# Shaping a minibinder against a histidine kinase domain

The target was a protein from Chryseolinea containing a signal transduction histidine kinase dimerisation/phosphoacceptor domain, and the sequence used may be only part of it. The binding site was a long helical surface, largely hydrophobic and bordered by charged side chains.

Target sequence: MLNTSQNEDYQKALNHLAFSISHRFRKPIATMLGLLELIRLDLLKEHEHAQAILDLRICLDELDRYTRELGCLIHREQIKVTGCGGSID

The starting design was a 65-residue minibinder with two helices joined by a loop.

Starting sequence: NELKRLIKAIKNDMKDVQVYLQEIIDQLEEIKEELKKSEGKEEEAEEIEELARRLEEREKFLQNL

Predicted structure:
């Protein structure tokens, strides 16, 4: 049925969009975990600790940006639904 | 309805992210305490503490989406 096929395509597109949004968090998280592991194992020299902390800060700045962008996206979409046609059921 | 499905999908994918964020916060606290025990590392401990606090704020923000 066309409605069933369209619904499957639509759900697939939603899942791809959701994955794209959440996926951007994975790299800075993985980098932070790796940096923390190196610090915990005492594998870095003292001057390399300063660089690791700087890299941790850079990762957190990326997470800050991504979380703000996600919050803005959700808020903006909620305004669209409320203002344009919130009587779906 | 479309937005609710999108938010649900994002929250489902973000479950692992939130677990990892808490893990990172916990490890930052542990490293901070170890740095406080070492002489001459207080400035690094303060930087780690700041990073942990910022990350906690982001984690709380994500929980309240």
């Amino acid at each position: 049925m066309l409605n069933t096929s369209q619904n499957e395509d639509y759900q697939k597109a939603l899942n791809h969009l959701a994955f794209s949004i959440s996926h951007r968090f994975r790299k800075p998280i993985a980098t932070m975990l790796g940096l923390l592991e190196l610090i915990r194992l005492d594998l870095l020299k003292e001057h390399e600790h300063a660089q690791a902390i700087l890299d941790l800060r850079i990762c957190l700045d990326e997470l800050d940006r991504y979380t703000r962008e996600l919050g803005c996206l959700i808020h903006r979409e909620q305004i669209k639904v409320t203002g344009c046609g919130g009587s779906i059921d | 309805n479309e937005l609710k499905r999108l938010i649900k999908a994002i929250k489902n994918d973000m479950k692992d992210v939130q677990v990892y964020l808490q893990e990172i916060i916990d490890q930052l606290e542990e490293i901070k305490e170890e740095l406080k025990k070492s002489e001459g590392k207080e400035e690094e401990a303060e930087e780690i503490e700041e990073l942990a606090r910022r990350l906690e704020e982001r984690e709380k923000f994500l929980q309240n989406l």

All structures and binding changes described here were computed, not observed. Each mutant was made from the best design so far, called the template, and compared with it.

## The face of the second helix

The first mutant changed E to D at position 47 and F to L at position 61. Binder E47 had rested on target I53, and F61 on target T67 and G71. This mutant was dropped, as it was predicted to bind far worse. D47 kept I53 and added a salt bridge to target R57, but L61 reached only T67, and binder R58 lost that same residue. Removing the broad aromatic ring was a plausible cause, although the two changes were not separated.

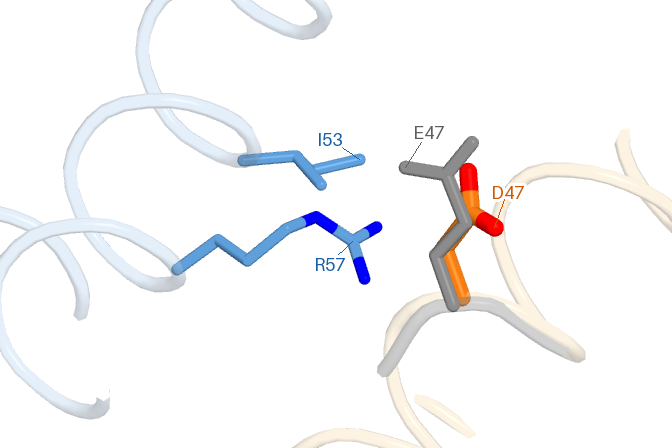
E to D at position 47 beside target I53 and R57, with the old side chain gray, the new one orange and target residues blue. Each close-up shows one of several predicted models, with close polar atoms joined by dashes; the description keeps to bonds found in a majority of the models.

Next came A to S at position 9 and R to V at position 54. Binder A9 had only grazed target N15 and A18, while R54 lay on target L60, near R57, and formed salt bridges with D61 and D64. The pair amounted to a predicted downgrade in binding. S9 made no lasting contact, and V54 retained only L60. Losing a positive charge beside two aspartates may have mattered, as may the poorer helix-forming tendency of both new residues.

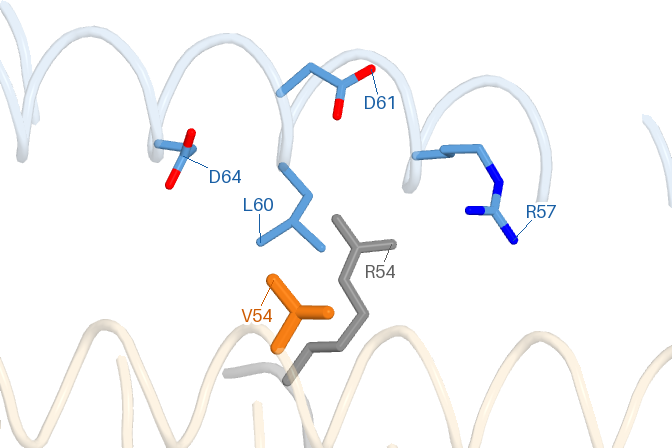
R to V at position 54, with target R57, L60, D61 and D64.

A change of L to K at position 55 replaced a leucine that had packed against target L60. It was predicted to leave the binder far less able to bind, and no reliable bound arrangement emerged. The likely reason was that a charged group is costly to bury against a hydrophobic surface.

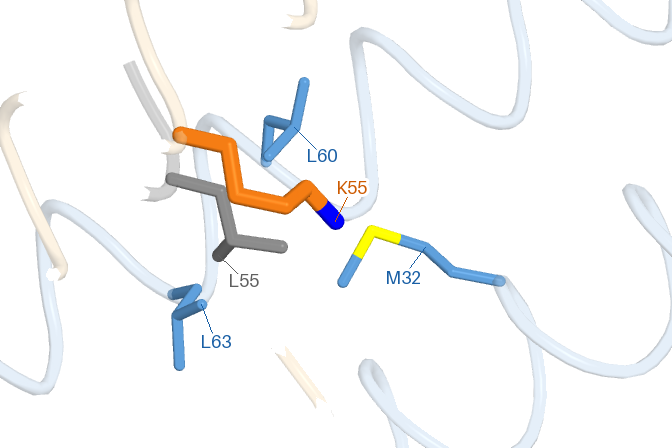
L to K at position 55, with target M32, L60 and L63.

Binder R58 touched target D64 and T67, forming a salt bridge with the aspartate. With R to K at position 58, the predicted affinity improved, and this mutant became the template. K58 preserved those contacts. Elsewhere, binder E44 gained a hydrogen bond to target H49 and F61 reached target L70, while R5 left target L14. The shorter lysine may have let the helix settle differently, but its own contacts did not explain the gain.

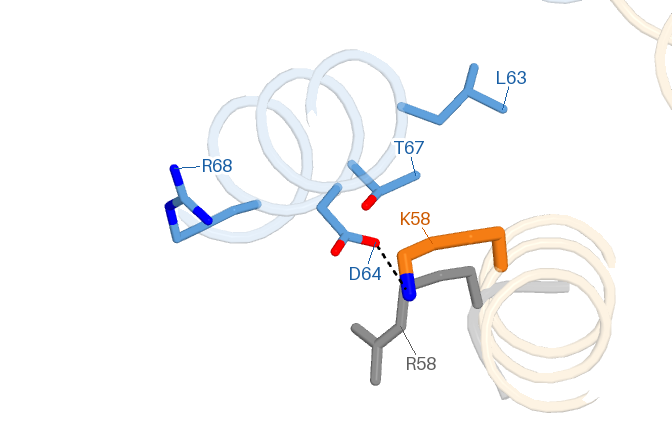
R to K at position 58, with target L63, D64, T67 and R68.

## From the loop back along the first helix

The following mutant combined E to P at position 2 with E to R at position 34. Binder E2 had leaned on target Y10, and E34 had scarcely reached target L43. In the prediction this form outperformed the template, so both changes were carried forward alongside K58. P2 only brushed Y10 and L14 of the target, whereas R34 hydrogen-bonded to the backbone of target I39 and R40. Arginine suits exposed backbone carbonyls, and proline is well tolerated at the start of a helix, so either change could have contributed.

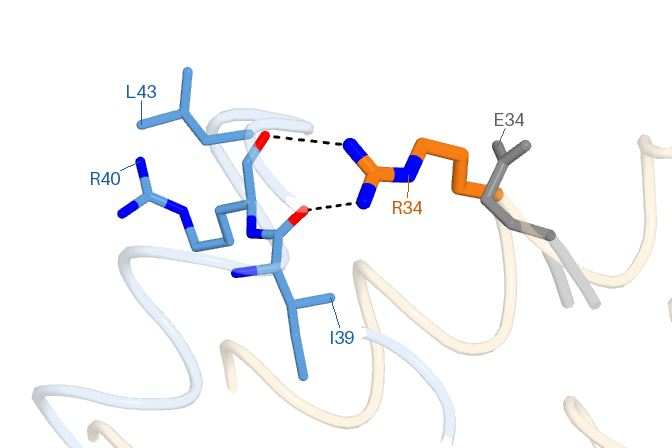
E to R at position 34, with target I39, R40 and L43.

Binder L35 had no persistent contact with the target. Changing L to F at position 35 brought neither gain nor loss in predicted binding, and the template was retained. The ring reached target I39 and H49, while the hydrogen bond to H49 passed from binder E44 to K41. Extra contact at this edge evidently counted for little.

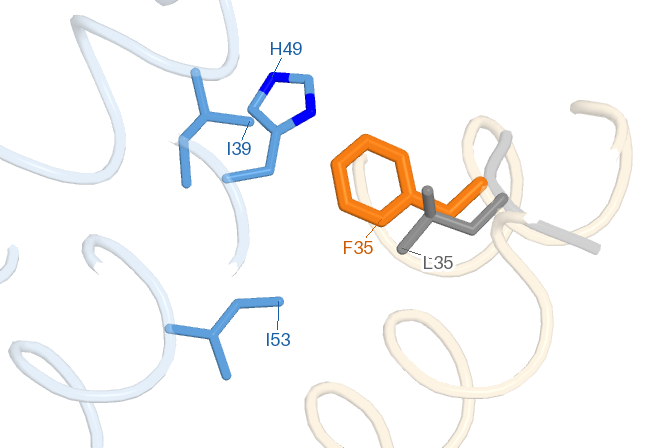
L to F at position 35, with target I39, H49 and I53.

Two changes were then made in mid-helix, L to K at position 21 and E to R at position 23. The old residues had touched target I29 and L33, respectively. Together they were a severe downgrade to computed binding. R23 still lay on L33, but K21 had no stable contact, and binder Q27 and I31 both lost target R40. Putting a charge into the hydrophobic stripe at position 21 was the likelier cause, though it was not tested alone.

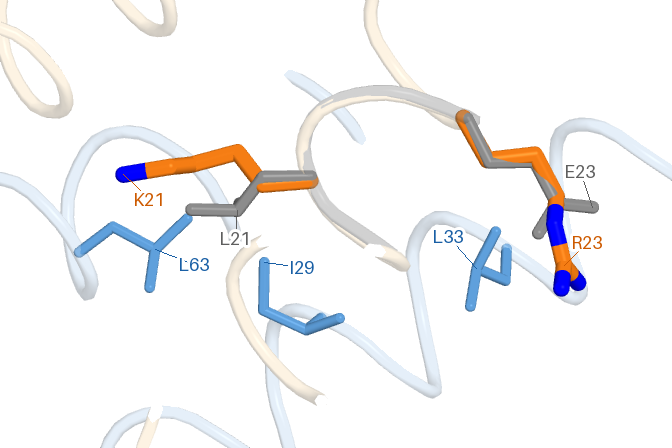
L to K at position 21 and E to R at position 23, with target I29, L33 and L63.

## The first helix and sites across from it

Another mutant carried L to F at position 6 and L to M at position 51. Binder L6 had sat against target L14, L17 and A18, and L51 against target R57 and L60. The binder was expected to remain about as able to bind, so neither change was kept. F6 traded A18 for target I21 and L73, and M51 added target L56. However, binder I10 lost I21, and E44 and I48 lost target I53. Packing seemed to have been redistributed with little net benefit.

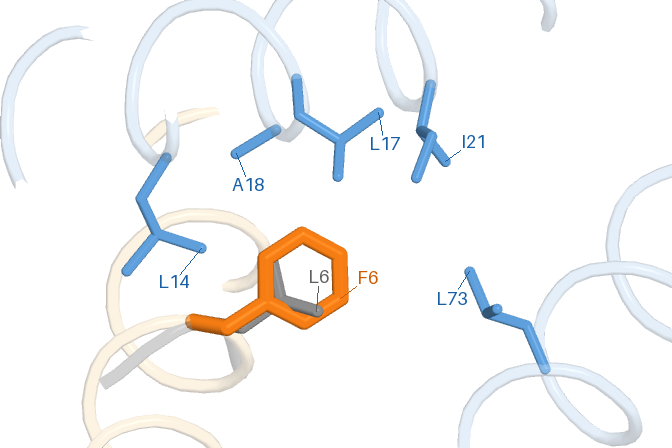
L to F at position 6, with target L14, L17, A18, I21 and L73.

D to H at position 13 was paired with E to W at position 47. Binder D13 had hydrogen-bonded to the backbone of target F19 and, through its own backbone, to target R26. E47 had touched target I53 and formed a salt bridge with R57. The predicted affinity held steady, and the template stood. H13 lay against target A18 and F19, and W47 against I53 and R57, so ring packing may have compensated for the lost polar bonds.

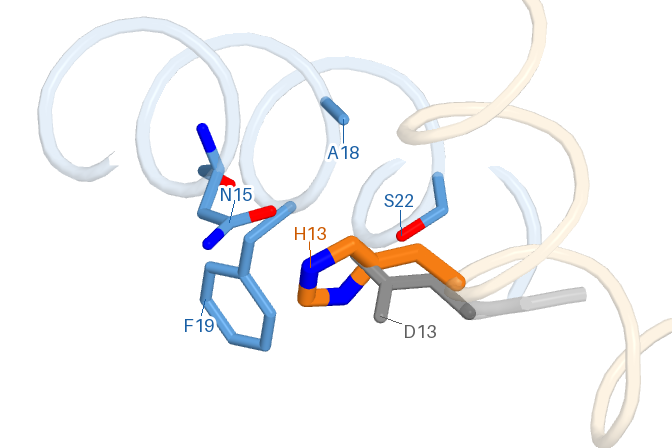
D to H at position 13, with target N15, A18, F19 and S22.

A change of A to T at position 9 enlarged a residue that had just skimmed target N15 and A18. This form was computed to perform on a par with the template and was set aside. T9 made firmer contact with A18, but binder L6 lost target L14 and D13 lost its bond to target F19. The local gain was perhaps offset by these shifts.

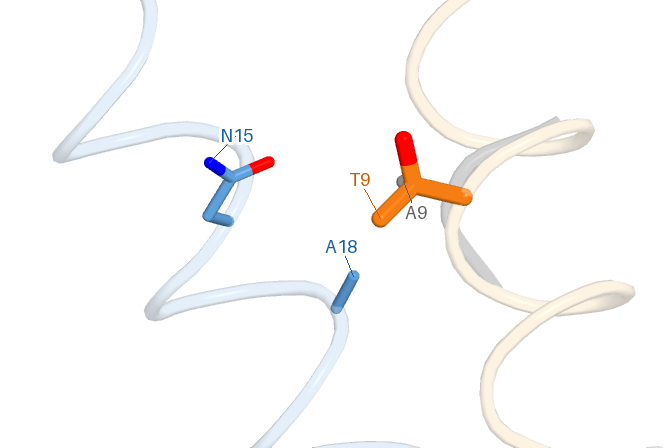
A to T at position 9, with target N15 and A18.

The next changes were V to P at position 17 and Y to K at position 20. Binder V17 had contacted target F25, R26 and I29, and Y20 had covered target I29 and L33. The prediction showed no real gain or loss, and neither was adopted. P17 hardly reached I29, while K20 kept both of the tyrosine's partners, probably through its aliphatic stem. Proline usually disrupts a helix, and the contacts did not explain why it was tolerated here.

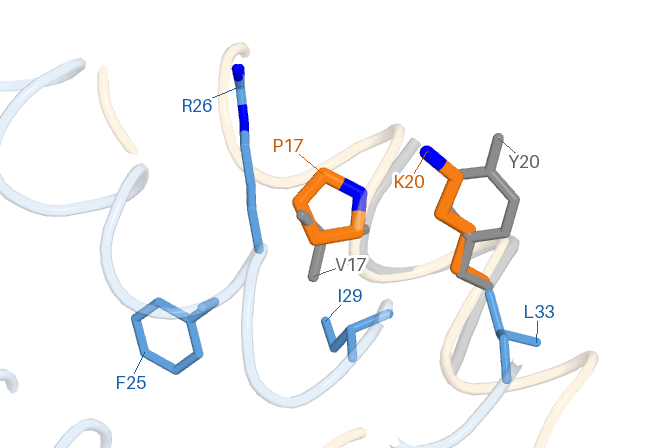
V to P at position 17 and Y to K at position 20, with target F25, R26, I29 and L33.

Binder R5 lay along target Y10 and hydrogen-bonded to Q11. Changing R to A at position 5 was neutral for predicted binding, and the arginine stayed. A5 had only a glancing contact with target L14, which suggested that the arginine's interactions at this end of the site contributed little.

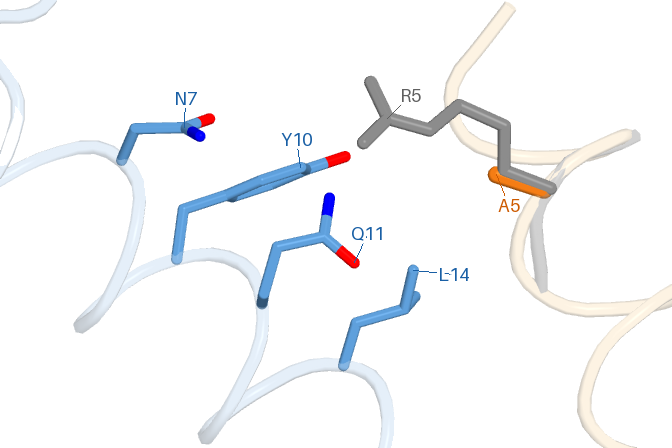
R to A at position 5, with target N7, Y10, Q11 and L14.

R to I at position 5 was then combined with V to D at position 17, replacing the residues that met target Y10 and Q11 and target F25, R26 and I29. The mutant was predicted to be about as capable of binding as the template, which remained in place. I5 packed against target L14. D17 lost F25 but formed a salt bridge with R26, while binder D16 lost its own bridge to that residue. One ion pair had apparently substituted for another.

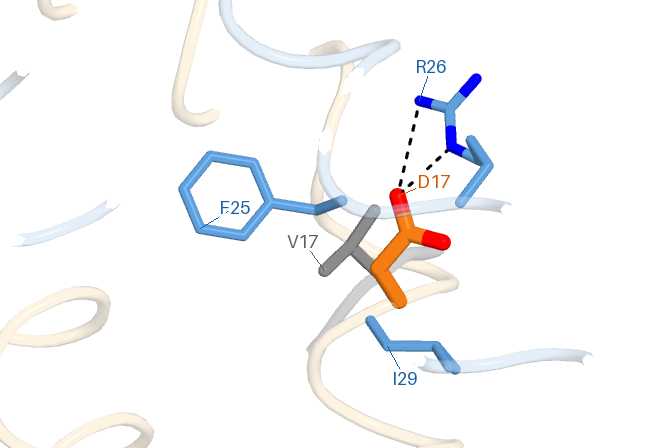
V to D at position 17, with target F25, R26 and I29.

On the second helix, E to A at position 47 removed the side chain that touched target I53 and paired with R57. Computed affinity was essentially unchanged, and the change was not kept. A47 made only faint contact with R57. Since mutants carrying alanine or tryptophan here both matched the template, this salt bridge appeared dispensable.

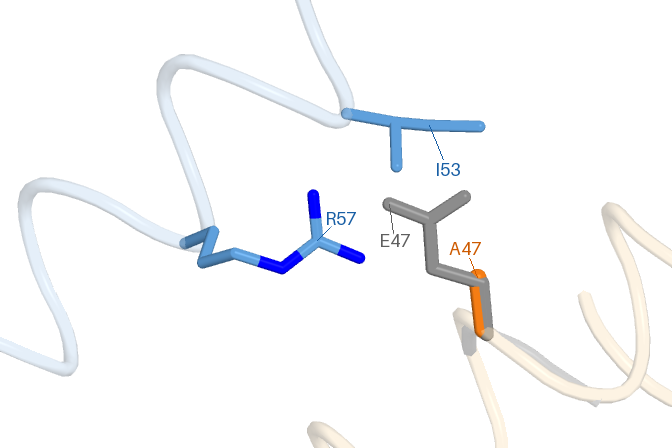
E to A at position 47, with target I53 and R57.

## The chain ends and the second helix

The binder's last residue, L65, rested on target L70. With L to A at position 65, the design was predicted to perform far worse than the template and was discarded. A65 lost L70 and only grazed target I74, while binder L3, L6 and D13 each lost a contact. A large hydrophobic residue here probably helped seat both ends of the binder on the target.

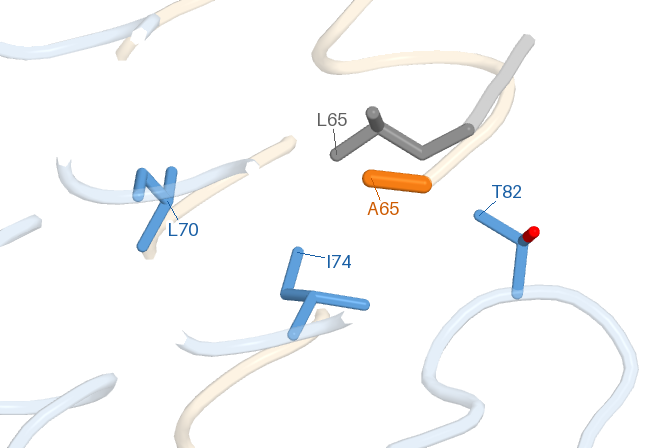
L to A at position 65, with target L70, I74 and T82.

R to N at position 5 again replaced the arginine that met target Y10 and Q11. It yielded no predicted gain or loss and was not retained. N5 lightly touched target Y10 and L14. Together with the alanine and isoleucine mutants, it pointed to a position with little side-chain preference.

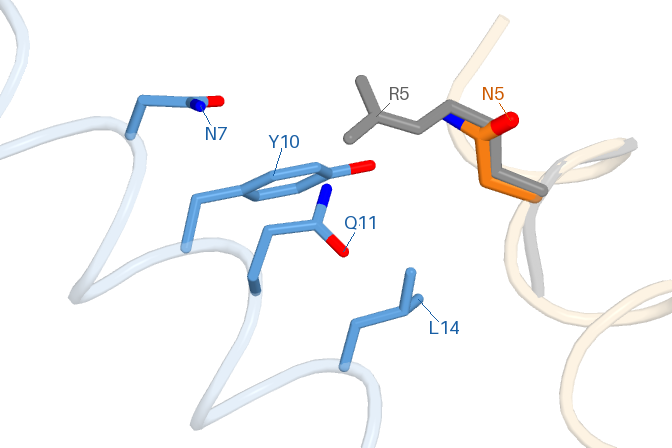
R to N at position 5, with target N7, Y10, Q11 and L14.

E to D at position 23 was made together with R to K at position 54. Binder E23 had touched target L33, and R54 had lain on target L60, close to R57, bridging to D61 and D64. The pair was neutral in modelled binding, leaving the template unchanged. D23 almost lost L33, and K54 stayed on L60 and near R57 without either salt bridge. Those bridges therefore seemed unnecessary. The earlier valine mutant may instead have suffered from lost charge, poorer helix formation or its accompanying serine.

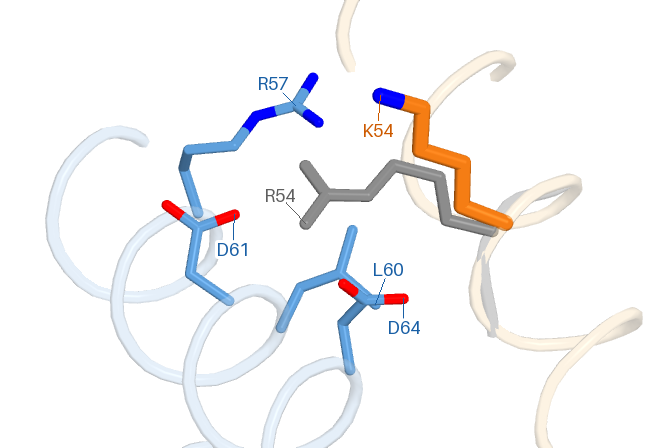
R to K at position 54, with target R57, L60, D61 and D64.

Both ends were altered by L to F at position 3 and L to F at position 65. Binder L3 had contacted target E77 and Q78, and L65 target L70. The binder was expected to bind about as well as before, and the leucines were retained. F3 exchanged Q78 for target I74, while F65 kept L70 and also reached I74. This fitted a need for hydrophobic bulk at position 65 that leucine already met.

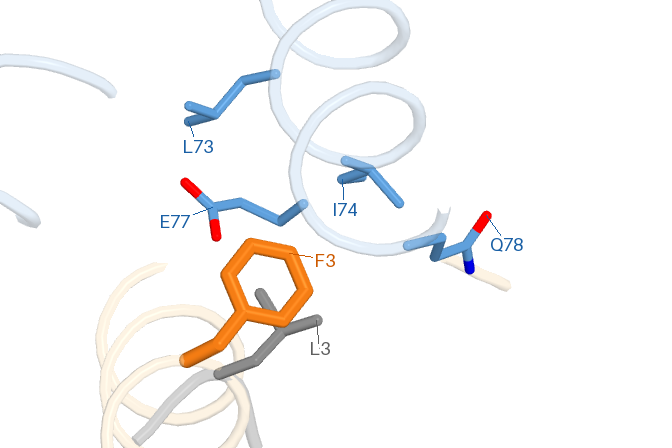
L to F at position 3, with target L73, I74, E77 and Q78.

R to K at position 54 was also combined with L to D at position 55. Both old residues had packed against target L60, with R54 also bridging to target D61 and D64. Predicted affinity declined steeply, no dependable binding position was found, and the mutant was rejected. Because K54 had been tolerated in another mutant, D55 was the probable cause. Charges of both signs had now fared badly at position 55, consistent with a need for hydrophobic packing.

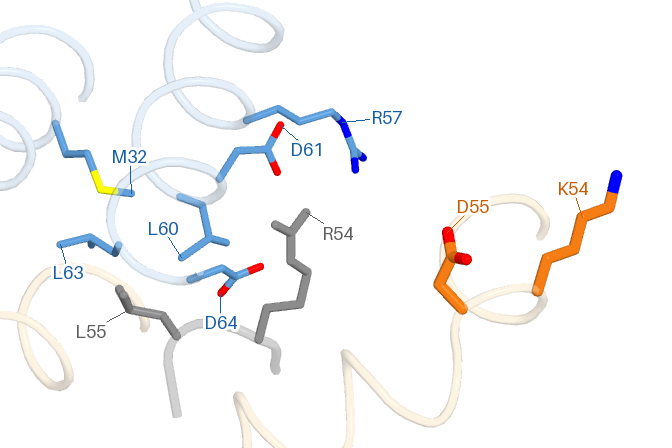
R to K at position 54 and L to D at position 55, laid onto the template's pose, with target M32, R57, L60, D61, L63 and D64.

## The whole interface

The best design carried three changes: E to P at position 2, E to R at position 34 and R to K at position 58. It was predicted to bind far better than the starting design, with a confidently modelled interface.

Final sequence: NPLKRLIKAIKNDMKDVQVYLQEIIDQLEEIKERLKKSEGKEEEAEEIEELARRLEEKEKFLQNL

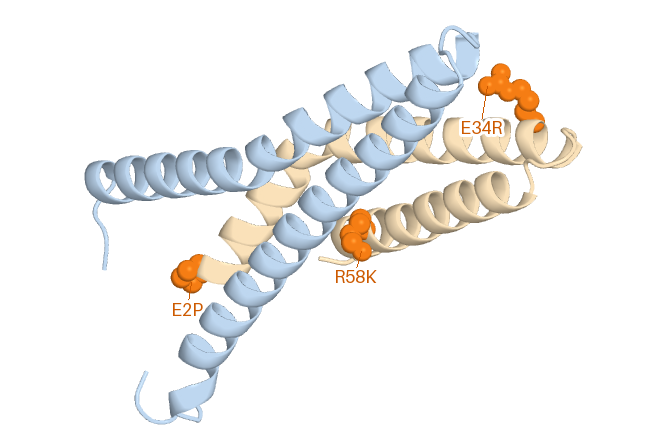
The final complex, with the target pale blue, the binder pale orange and the side chains that differ from the start as orange spheres.

The predictions favored a continuous hydrophobic face. The clearest requirements were an uncharged, leucine-like residue at binder position 55, against target L60, and a large hydrophobic residue at position 65, against target L70. Paired changes suggested, less firmly, keeping leucine at position 21 against target I29 and an aromatic ring at position 61 over target T67 and G71. Binder I10, M14, I24, L28 and I31 extended this face but were never varied.

Around it, the predictions favored lysine at binder position 58 beside target D64, a long positive side chain at position 54, and the combination of P2 with an R34 that reached the backbone of target I39 and R40. Positions 5, 17 and 47 accepted very different residues, and extra bulk at positions 3, 6 and 35 brought no evident benefit. The changes to avoid were a charge at position 55, and probably at 21, and a small residue at position 65, and possibly at 61.